User: A helical surface that mixes greasy side chains with arginines poses a double problem: the methionines, leucines and alanines want close, water-free packing, while the arginines carry positive charge that is costly to bury without a partner. How might a nanobody satisfy both? The target is the large ribosomal subunit protein uL29 from Archaea, and the sequences, each numbered straight along its chain, are these.
Target: MAALKTADIRNMSVEERNQKLKELRDELMHERGVSAMGGAPSSPGAIRALRLNIARILTVQKEEEEI
Starting nanobody: QVQLVESGGGSVQAGGSLRLSCVASGDLSDYDLVGWFRQAPGKEREGVAALVVSSGATYYADSVKGRFTVSLDNAKNTVYLQMNSLKPEDTALYYCAALTDLLGYADGLPDEYYWGQGTQVTVSA

The predicted pose of the binder on its target:
Amino acid sequence: MAALKTADIRNMSVEERNQKLKELRDELMHERGVSAMGGAPSSPGAIRALRLNIARILTVQKEEEEI
Amino acid sequence: QVQLVESGGGSVQAGGSLRLSCVASGDLSDYDLVGWFRQAPGKEREGVAALVVSSGATYYADSVKGRFTVSLDNAKNTVYLQMNSLKPEDTALYYCAALTDLLGYADGLPDEYYWGQGTQVTVSA
């Protein structure tokens, strides 16, 4: 999972940020479900990478006062 | 925070069935993942079944696939585990668990499950 660039996130619309956040949260829940059952992640560090990208979007949403 | 109370454990013969229930004091719709773990004496706690609240997606340990079913009744704020074709190796203390991972902050709490006190399942040969 590639790191999202803050500049790209800032260029998104409100709706685009919310949609990306939903996509990342869905992916995170899949990885957490697999991990809870002892399964291997889809890639090394997938859960951490997803959390970091979610955090980046949330940071911009707070800066823009969307949340 | 949520408090989880399991019930439905007991003793059964191999091949039997049991249904576990877990009633939450908090609103399970506020959580991301709910499910069941188990711990046999002298072993580490292991995941058994989990359900993603928002999507209903389910996950099972290989050892229970096809025999156990996890489900959620939002109206009753209750998580179920239907256990069929039970085997002696299913004997364990079964814990209900709930997890929220809504925050993607770098130092957000990393995911501690909220745990019930457990309900014992004993399967005789």

Model: The site lies on the target's helices, from R25 to M37 and from R51 to L58. In the starting binder, D101 and D111 of CDR3 form salt bridges with the target's R32 and R51, and L99 packs on R32. Y59 of CDR2 hydrogen-bonds to H30 and lies against H30, G33 and V34. D32 of CDR1 and V52 of CDR2 cover M29, and the framework's F37 meets A36. Every pose and ranking discussed here is a computed prediction; nothing has been measured.

User: Take that nanobody as the parent. What does Y105D do, in CDR3?

Model: The mutant ranks about level with the parent, which stays. Y105 only grazes the target's A55, and D105 has no lasting contact. Little is lost, presumably because little was there.

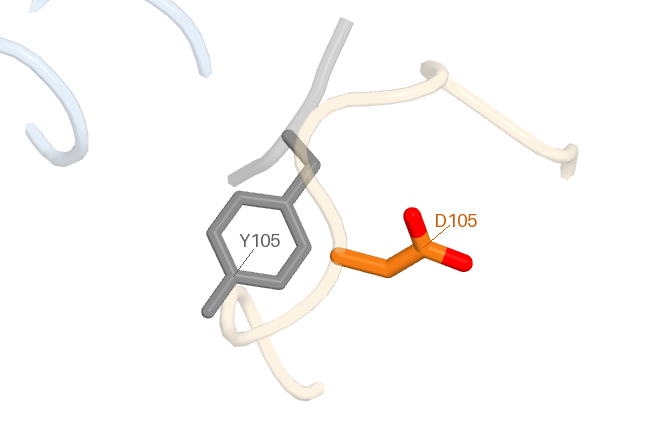
Close-up of Y105D, with the old side chain gray and the new one orange; no target residue is close enough to be drawn. Here and below, any dashes link polar atoms that lie close in one sampled model; the discussion ignores those that don't recur across predictions.

User: On the same parent, consider four mutations together: L33D in CDR1, A50G in CDR2, and D101S and Y113L in CDR3.

Model: This mutant ranks far worse, so the parent is kept. The model finds no pose to trust, leaving only the old contacts to reason from. D101 bridges R32 and R51, while L33, A50 and Y113 sit at the edges of R32, G33, A36 and M37. Serine has no charge to offer the arginines, a likely cost, but the four effects can't be separated.

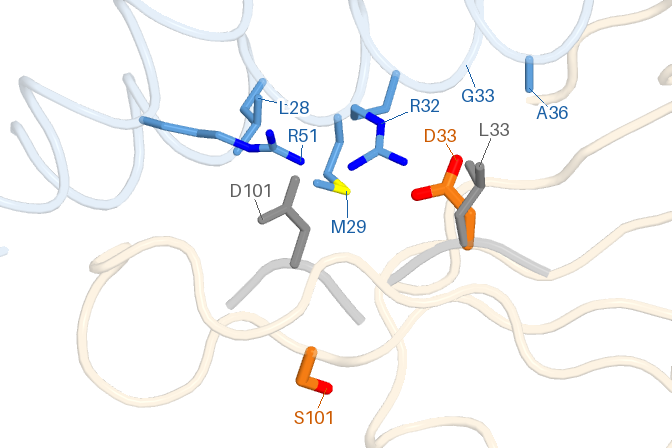
Close-up of D101S and L33D, laid onto the earlier design's pose, near the target's M29, R32, G33 and R51.

User: And Y59T in CDR2 with D101S, L102D and G104R in CDR3?

Model: By the model, this mutant is far less likely to bind, and the parent remains. Again there is no reliable pose. Y59 had its hydrogen bond to H30 and its packing on H30, G33 and V34; D101 had its salt bridges; L102 and G104 had only marginal contact around R25, R51 and L58. Threonine is much smaller than tyrosine and serine is uncharged, so both main anchors may suffer, though no single mutation can be blamed.

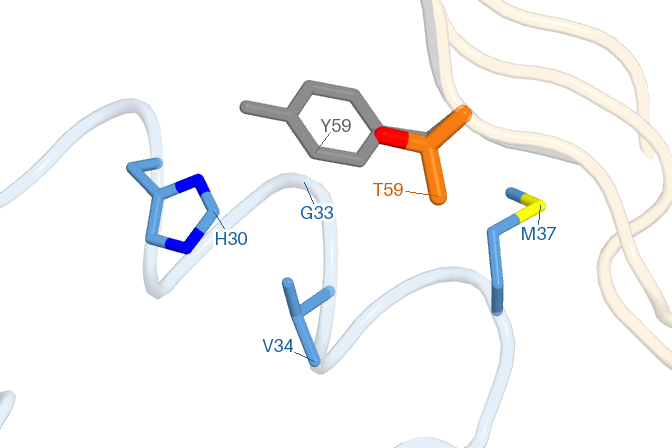
Close-up of Y59T, laid onto the earlier design's pose, near the target's H30, G33, V34 and M37.

User: Now a single mutation: L33V, in CDR1.

Model: It ranks far worse, and the parent stands. L33 touches R32 and G33 only lightly, and the mutant's pose is too uncertain to compare. Valine is smaller and may fill the spot less well, but such slight contacts don't explain so large a drop.

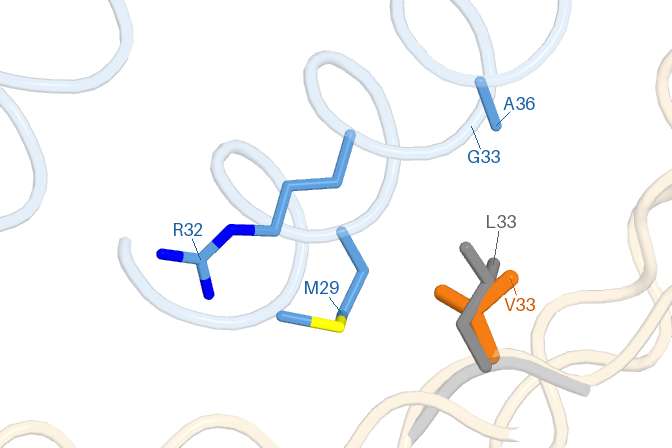
Close-up of L33V near the target's M29, R32, G33 and A36.

User: What about V52T, in CDR2?

Model: The mutant ranks lower, so the parent doesn't change. V52 packs on M29. Threonine is similar in size but brings a polar hydroxyl, probably a poorer match for methionine's greasy side chain. The new pose is too unsure to confirm that.

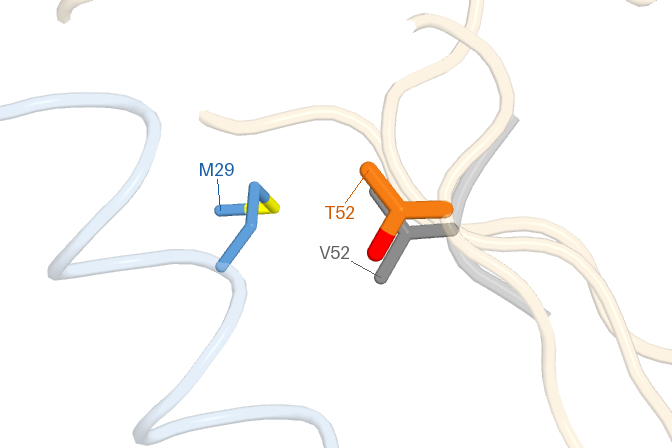
Close-up of V52T beside the target's M29.

User: Next, Y113W, near the end of CDR3.

Model: This one ranks better and becomes the parent. Y113 merely brushes R32 and A36, whereas W113 packs on A36. The larger aromatic surface probably helps cover that small alanine.

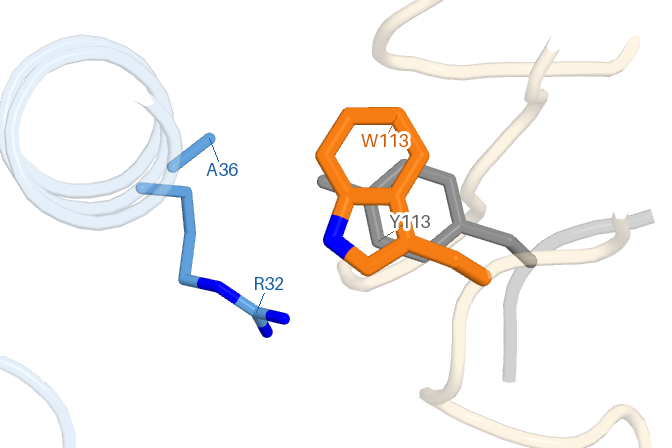
Close-up of Y113W near the target's R32 and A36.

User: With W113 in the parent, try D32E in CDR1, A50Y and Y59V in CDR2, and L99N in CDR3.

Model: The mutant ranks far worse, and the W113 parent is retained. In that parent D32 packs on M29, A50 lies near M37, Y59 holds H30, G33 and V34, and L99 covers R32. Valine can't replace tyrosine's side-chain hydrogen bond, which may contribute. With four mutations and no dependable pose, the shares remain unknown.

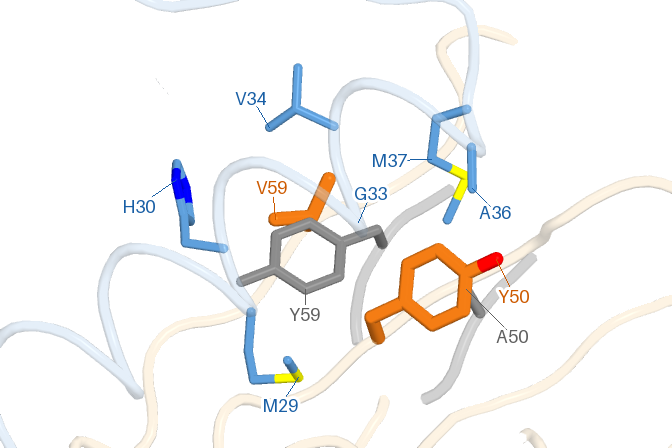
Close-up of Y59V and A50Y near the target's H30, G33, V34 and M37.

User: And D32E, Y59K, Y105L and D111W, on that same parent?

Model: Binding is predicted to be far less likely, so the parent holds. Y59 and D32 have the contacts just described, Y105 skims R51 and A55, and D111 now sits close to R32 and R51 without a steady salt bridge. Tryptophan at 111 removes a negative charge beside two arginines, a plausible penalty. No pose is firm enough to test it, and the bundle hides each mutation's part.

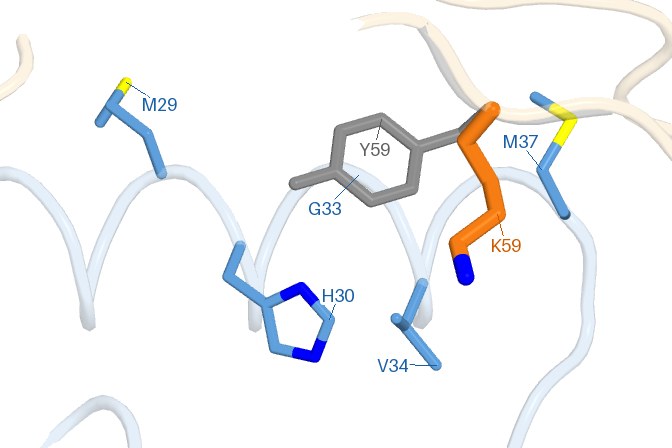
Close-up of Y59K, laid onto the earlier design's pose, near the target's H30, G33, V34 and M37.

User: How does D32N, L33I, Y59R and L102I fare?

Model: Far worse in the ranking; the parent is unchanged. Here L33 packs on R32 and L102 on R25, alongside D32 on M29 and Y59 on its H30 patch. Arginine at 59 gives up an aromatic ring for a charge, which may suit G33 and V34 poorly. That is only a suspicion, since the pose is unreliable and three other residues change too.

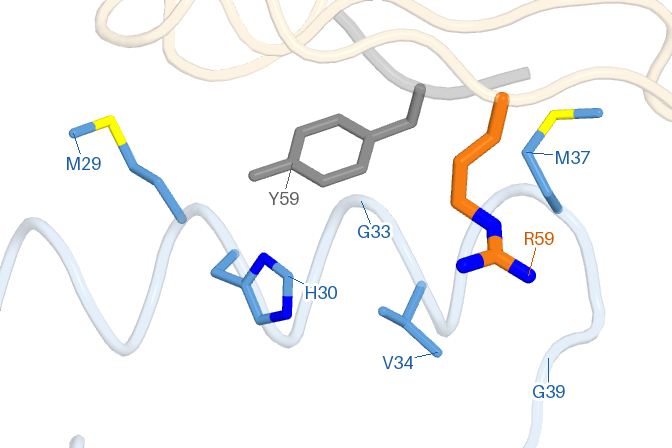
Close-up of Y59R near the target's H30, G33, V34 and M37.

User: Then D32I and L33M in CDR1, with L99W and D111Q in CDR3?

Model: This mutant also ranks much lower, and the parent stays. L33 and L99 both pack on R32, D32 on M29, and D111 lies near R32 and R51. D32I and D111Q together remove two negative charges from an arginine-rich site, which could hurt. Without a credible pose, the contacts can't settle which mutation matters.

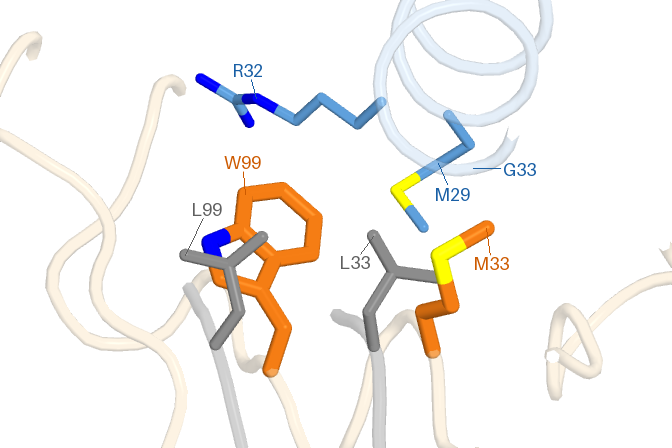
Close-up of L33M and L99W near the target's M29, R32 and G33.

User: What if D111G is made alone?

Model: Alone, it ranks far worse, so D111 stays in the parent. The aspartate makes only light contact with R32 and R51, but glycine has no side chain and no charge to offer them. Lost negative charge is the likeliest reason, though the pose is too doubtful to show it.

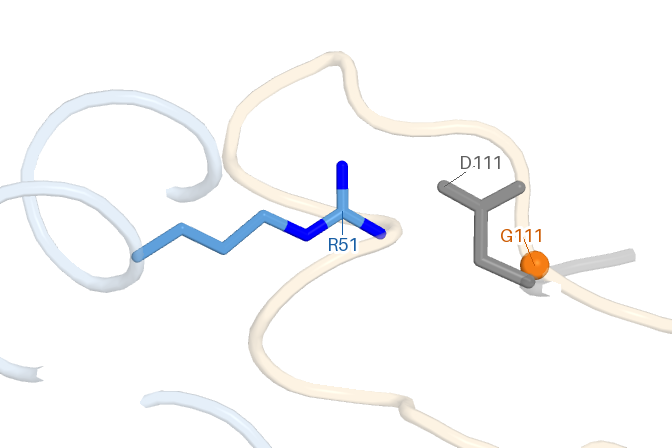
Close-up of D111G, laid onto the earlier design's pose, near the target's R51.

User: And D111G combined with D101E, L109G and P110G, all in CDR3?

Model: This mutant ranks better and is the new parent. E101 keeps the salt bridges to R32 and R51 and also packs on L28, M29 and R32, perhaps because glutamate is longer than aspartate. The backbones of G109 and L102 each gain a hydrogen bond to R51. G110 and G111 make only light contact. So glycine at 111 is tolerated in this setting, but the gain belongs to the group, not to any one mutation.

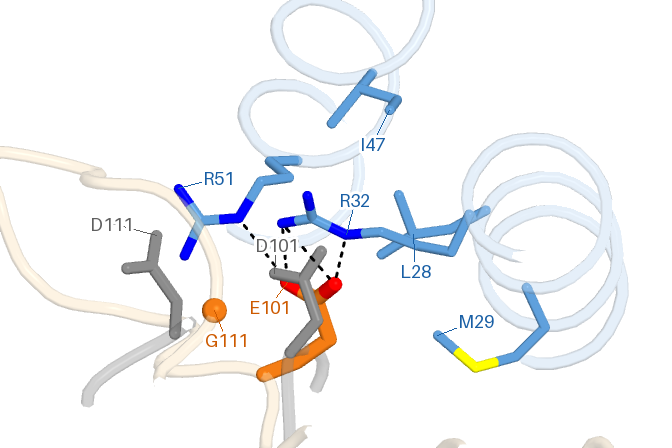
Close-up of D101E and D111G near the target's L28, M29, R32 and R51.

User: From this new parent, what do A50P, Y59M, L103K and G109D do together?

Model: The mutant ranks worse, and the parent is kept. P50 gains packing on G33 and M37, F37 packs on A36, and the backbone of G47 hydrogen-bonds with that of A36. Against this, M59 loses the hydrogen bond to H30, K103 loses L103's packing on R51 and I54, and the backbone bonds from 109 and L102 to R51 disappear. Lysine's positive charge is probably unwelcome beside R51, but the losses come as a set.

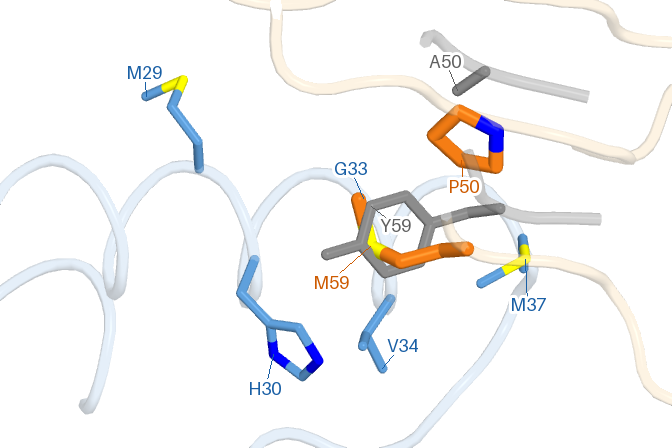
Close-up of Y59M and A50P near the target's H30, G33, V34 and M37.

User: And D32N, L99I, G108D and G111D?

Model: It ranks far lower, so the parent remains. N32 still packs on M29 and I99 on R32, while D108 just grazes R51 and D111 finds no steady contact. The visible damage is at E101, which loses its packing on L28 and M29 and its salt bridge with R32. Extra aspartates may compete for the same arginines, but the contacts don't prove it.

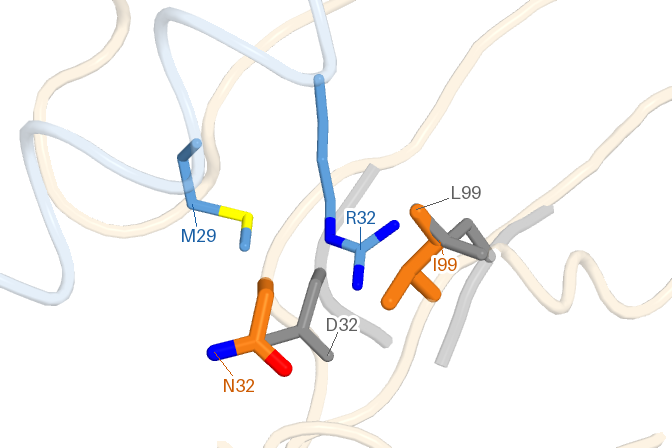
Close-up of D32N and L99I near the target's M29 and R32.

User: Does D32N matter alone?

Model: Hardly: the mutant ranks about equal to the parent, which isn't replaced. N32 packs on M29 as D32 does. The two side chains are nearly the same size, and the charge seems to count for little here. D32N is therefore an unlikely cause of the previous drop.

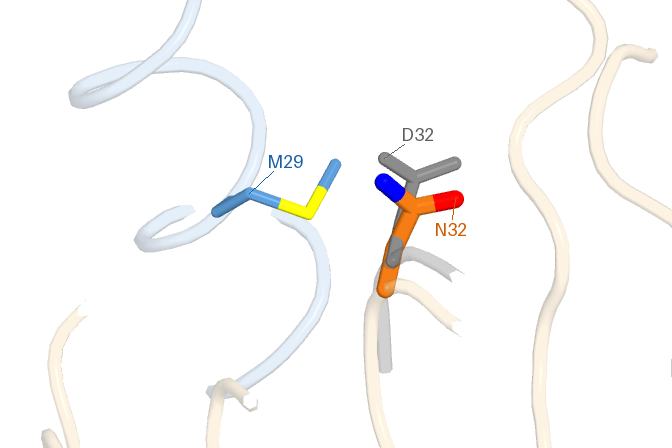
Close-up of D32N beside the target's M29.

User: Now Y31F in CDR1, A57I in CDR2, and T100N and A106P in CDR3.

Model: The mutant ranks higher and becomes the parent. None of the four residues touches the target, before or after. The one noted shift is that a backbone hydrogen bond to R51 passes from L102 to E101. The contacts don't explain the gain, and it can't be divided among the four.

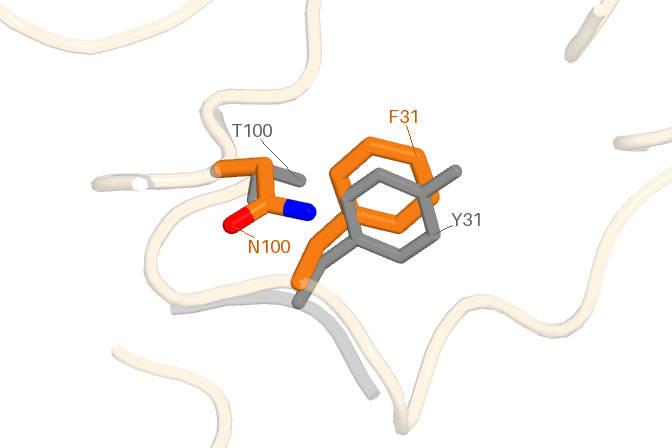
Close-up of Y31F and T100N; no target residue is close enough to be drawn.

User: Which design stands at the end, and how does it compare with the start?

Model: The latest parent is the overall best, and by the model it is far more likely to bind than the starting nanobody, though its pose earns only moderate confidence.
Final nanobody: QVQLVESGGGSVQAGGSLRLSCVASGDLSDFDLVGWFRQAPGKEREGVAALVVSSGITYYADSVKGRFTVSLDNAKNTVYLQMNSLKPEDTALYYCAALNELLGYPDGGGGEWYWGQGTQVTVSA

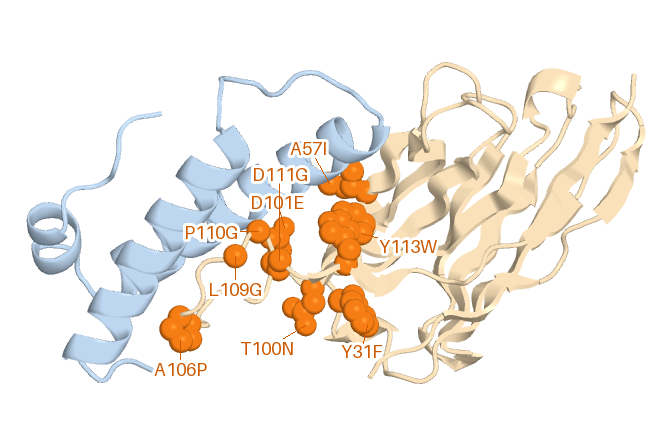
The whole final complex, with the target pale blue, the binder pale orange and the side chains that differ from the start as orange spheres.

User: So what does this target want from a binder?

Model: The predictions favor an acidic residue at 101, facing R32 and R51. Glutamate does this in the final design while also packing on L28 and M29; both mutants with serine there rank far worse, always in company. At 111, losing aspartate is costly alone but tolerated alongside E101 and the new glycines, so that position depends on its surroundings.

Around the charges, the predictions favor greasy side chains. Leucine at 33 is the safest choice, since valine alone ranks far worse. Valine at 52 suits M29 better than threonine. Leucines at 99 and 103 pack on R32 and around R51 and I54, though their replacements are tried only in groups. Tryptophan at 113 beats tyrosine, although its packing on A36 isn't among the final pose's main contacts.

Tyrosine at 59 supplies both a hydrogen bond to H30 and packing on G33 and V34. Threonine, valine, lysine, arginine and methionine all appear there in lower-ranked mutants, but never alone. Position 32 accepts aspartate or asparagine equally well.

What to avoid, then, is trimming L33, stripping negative charge from around R32 and R51 without compensation, and, more tentatively, placing positive charge beside those arginines. Residues away from the interface deserve attention too: the final gain comes with four that never touch the target, for reasons the contacts leave open.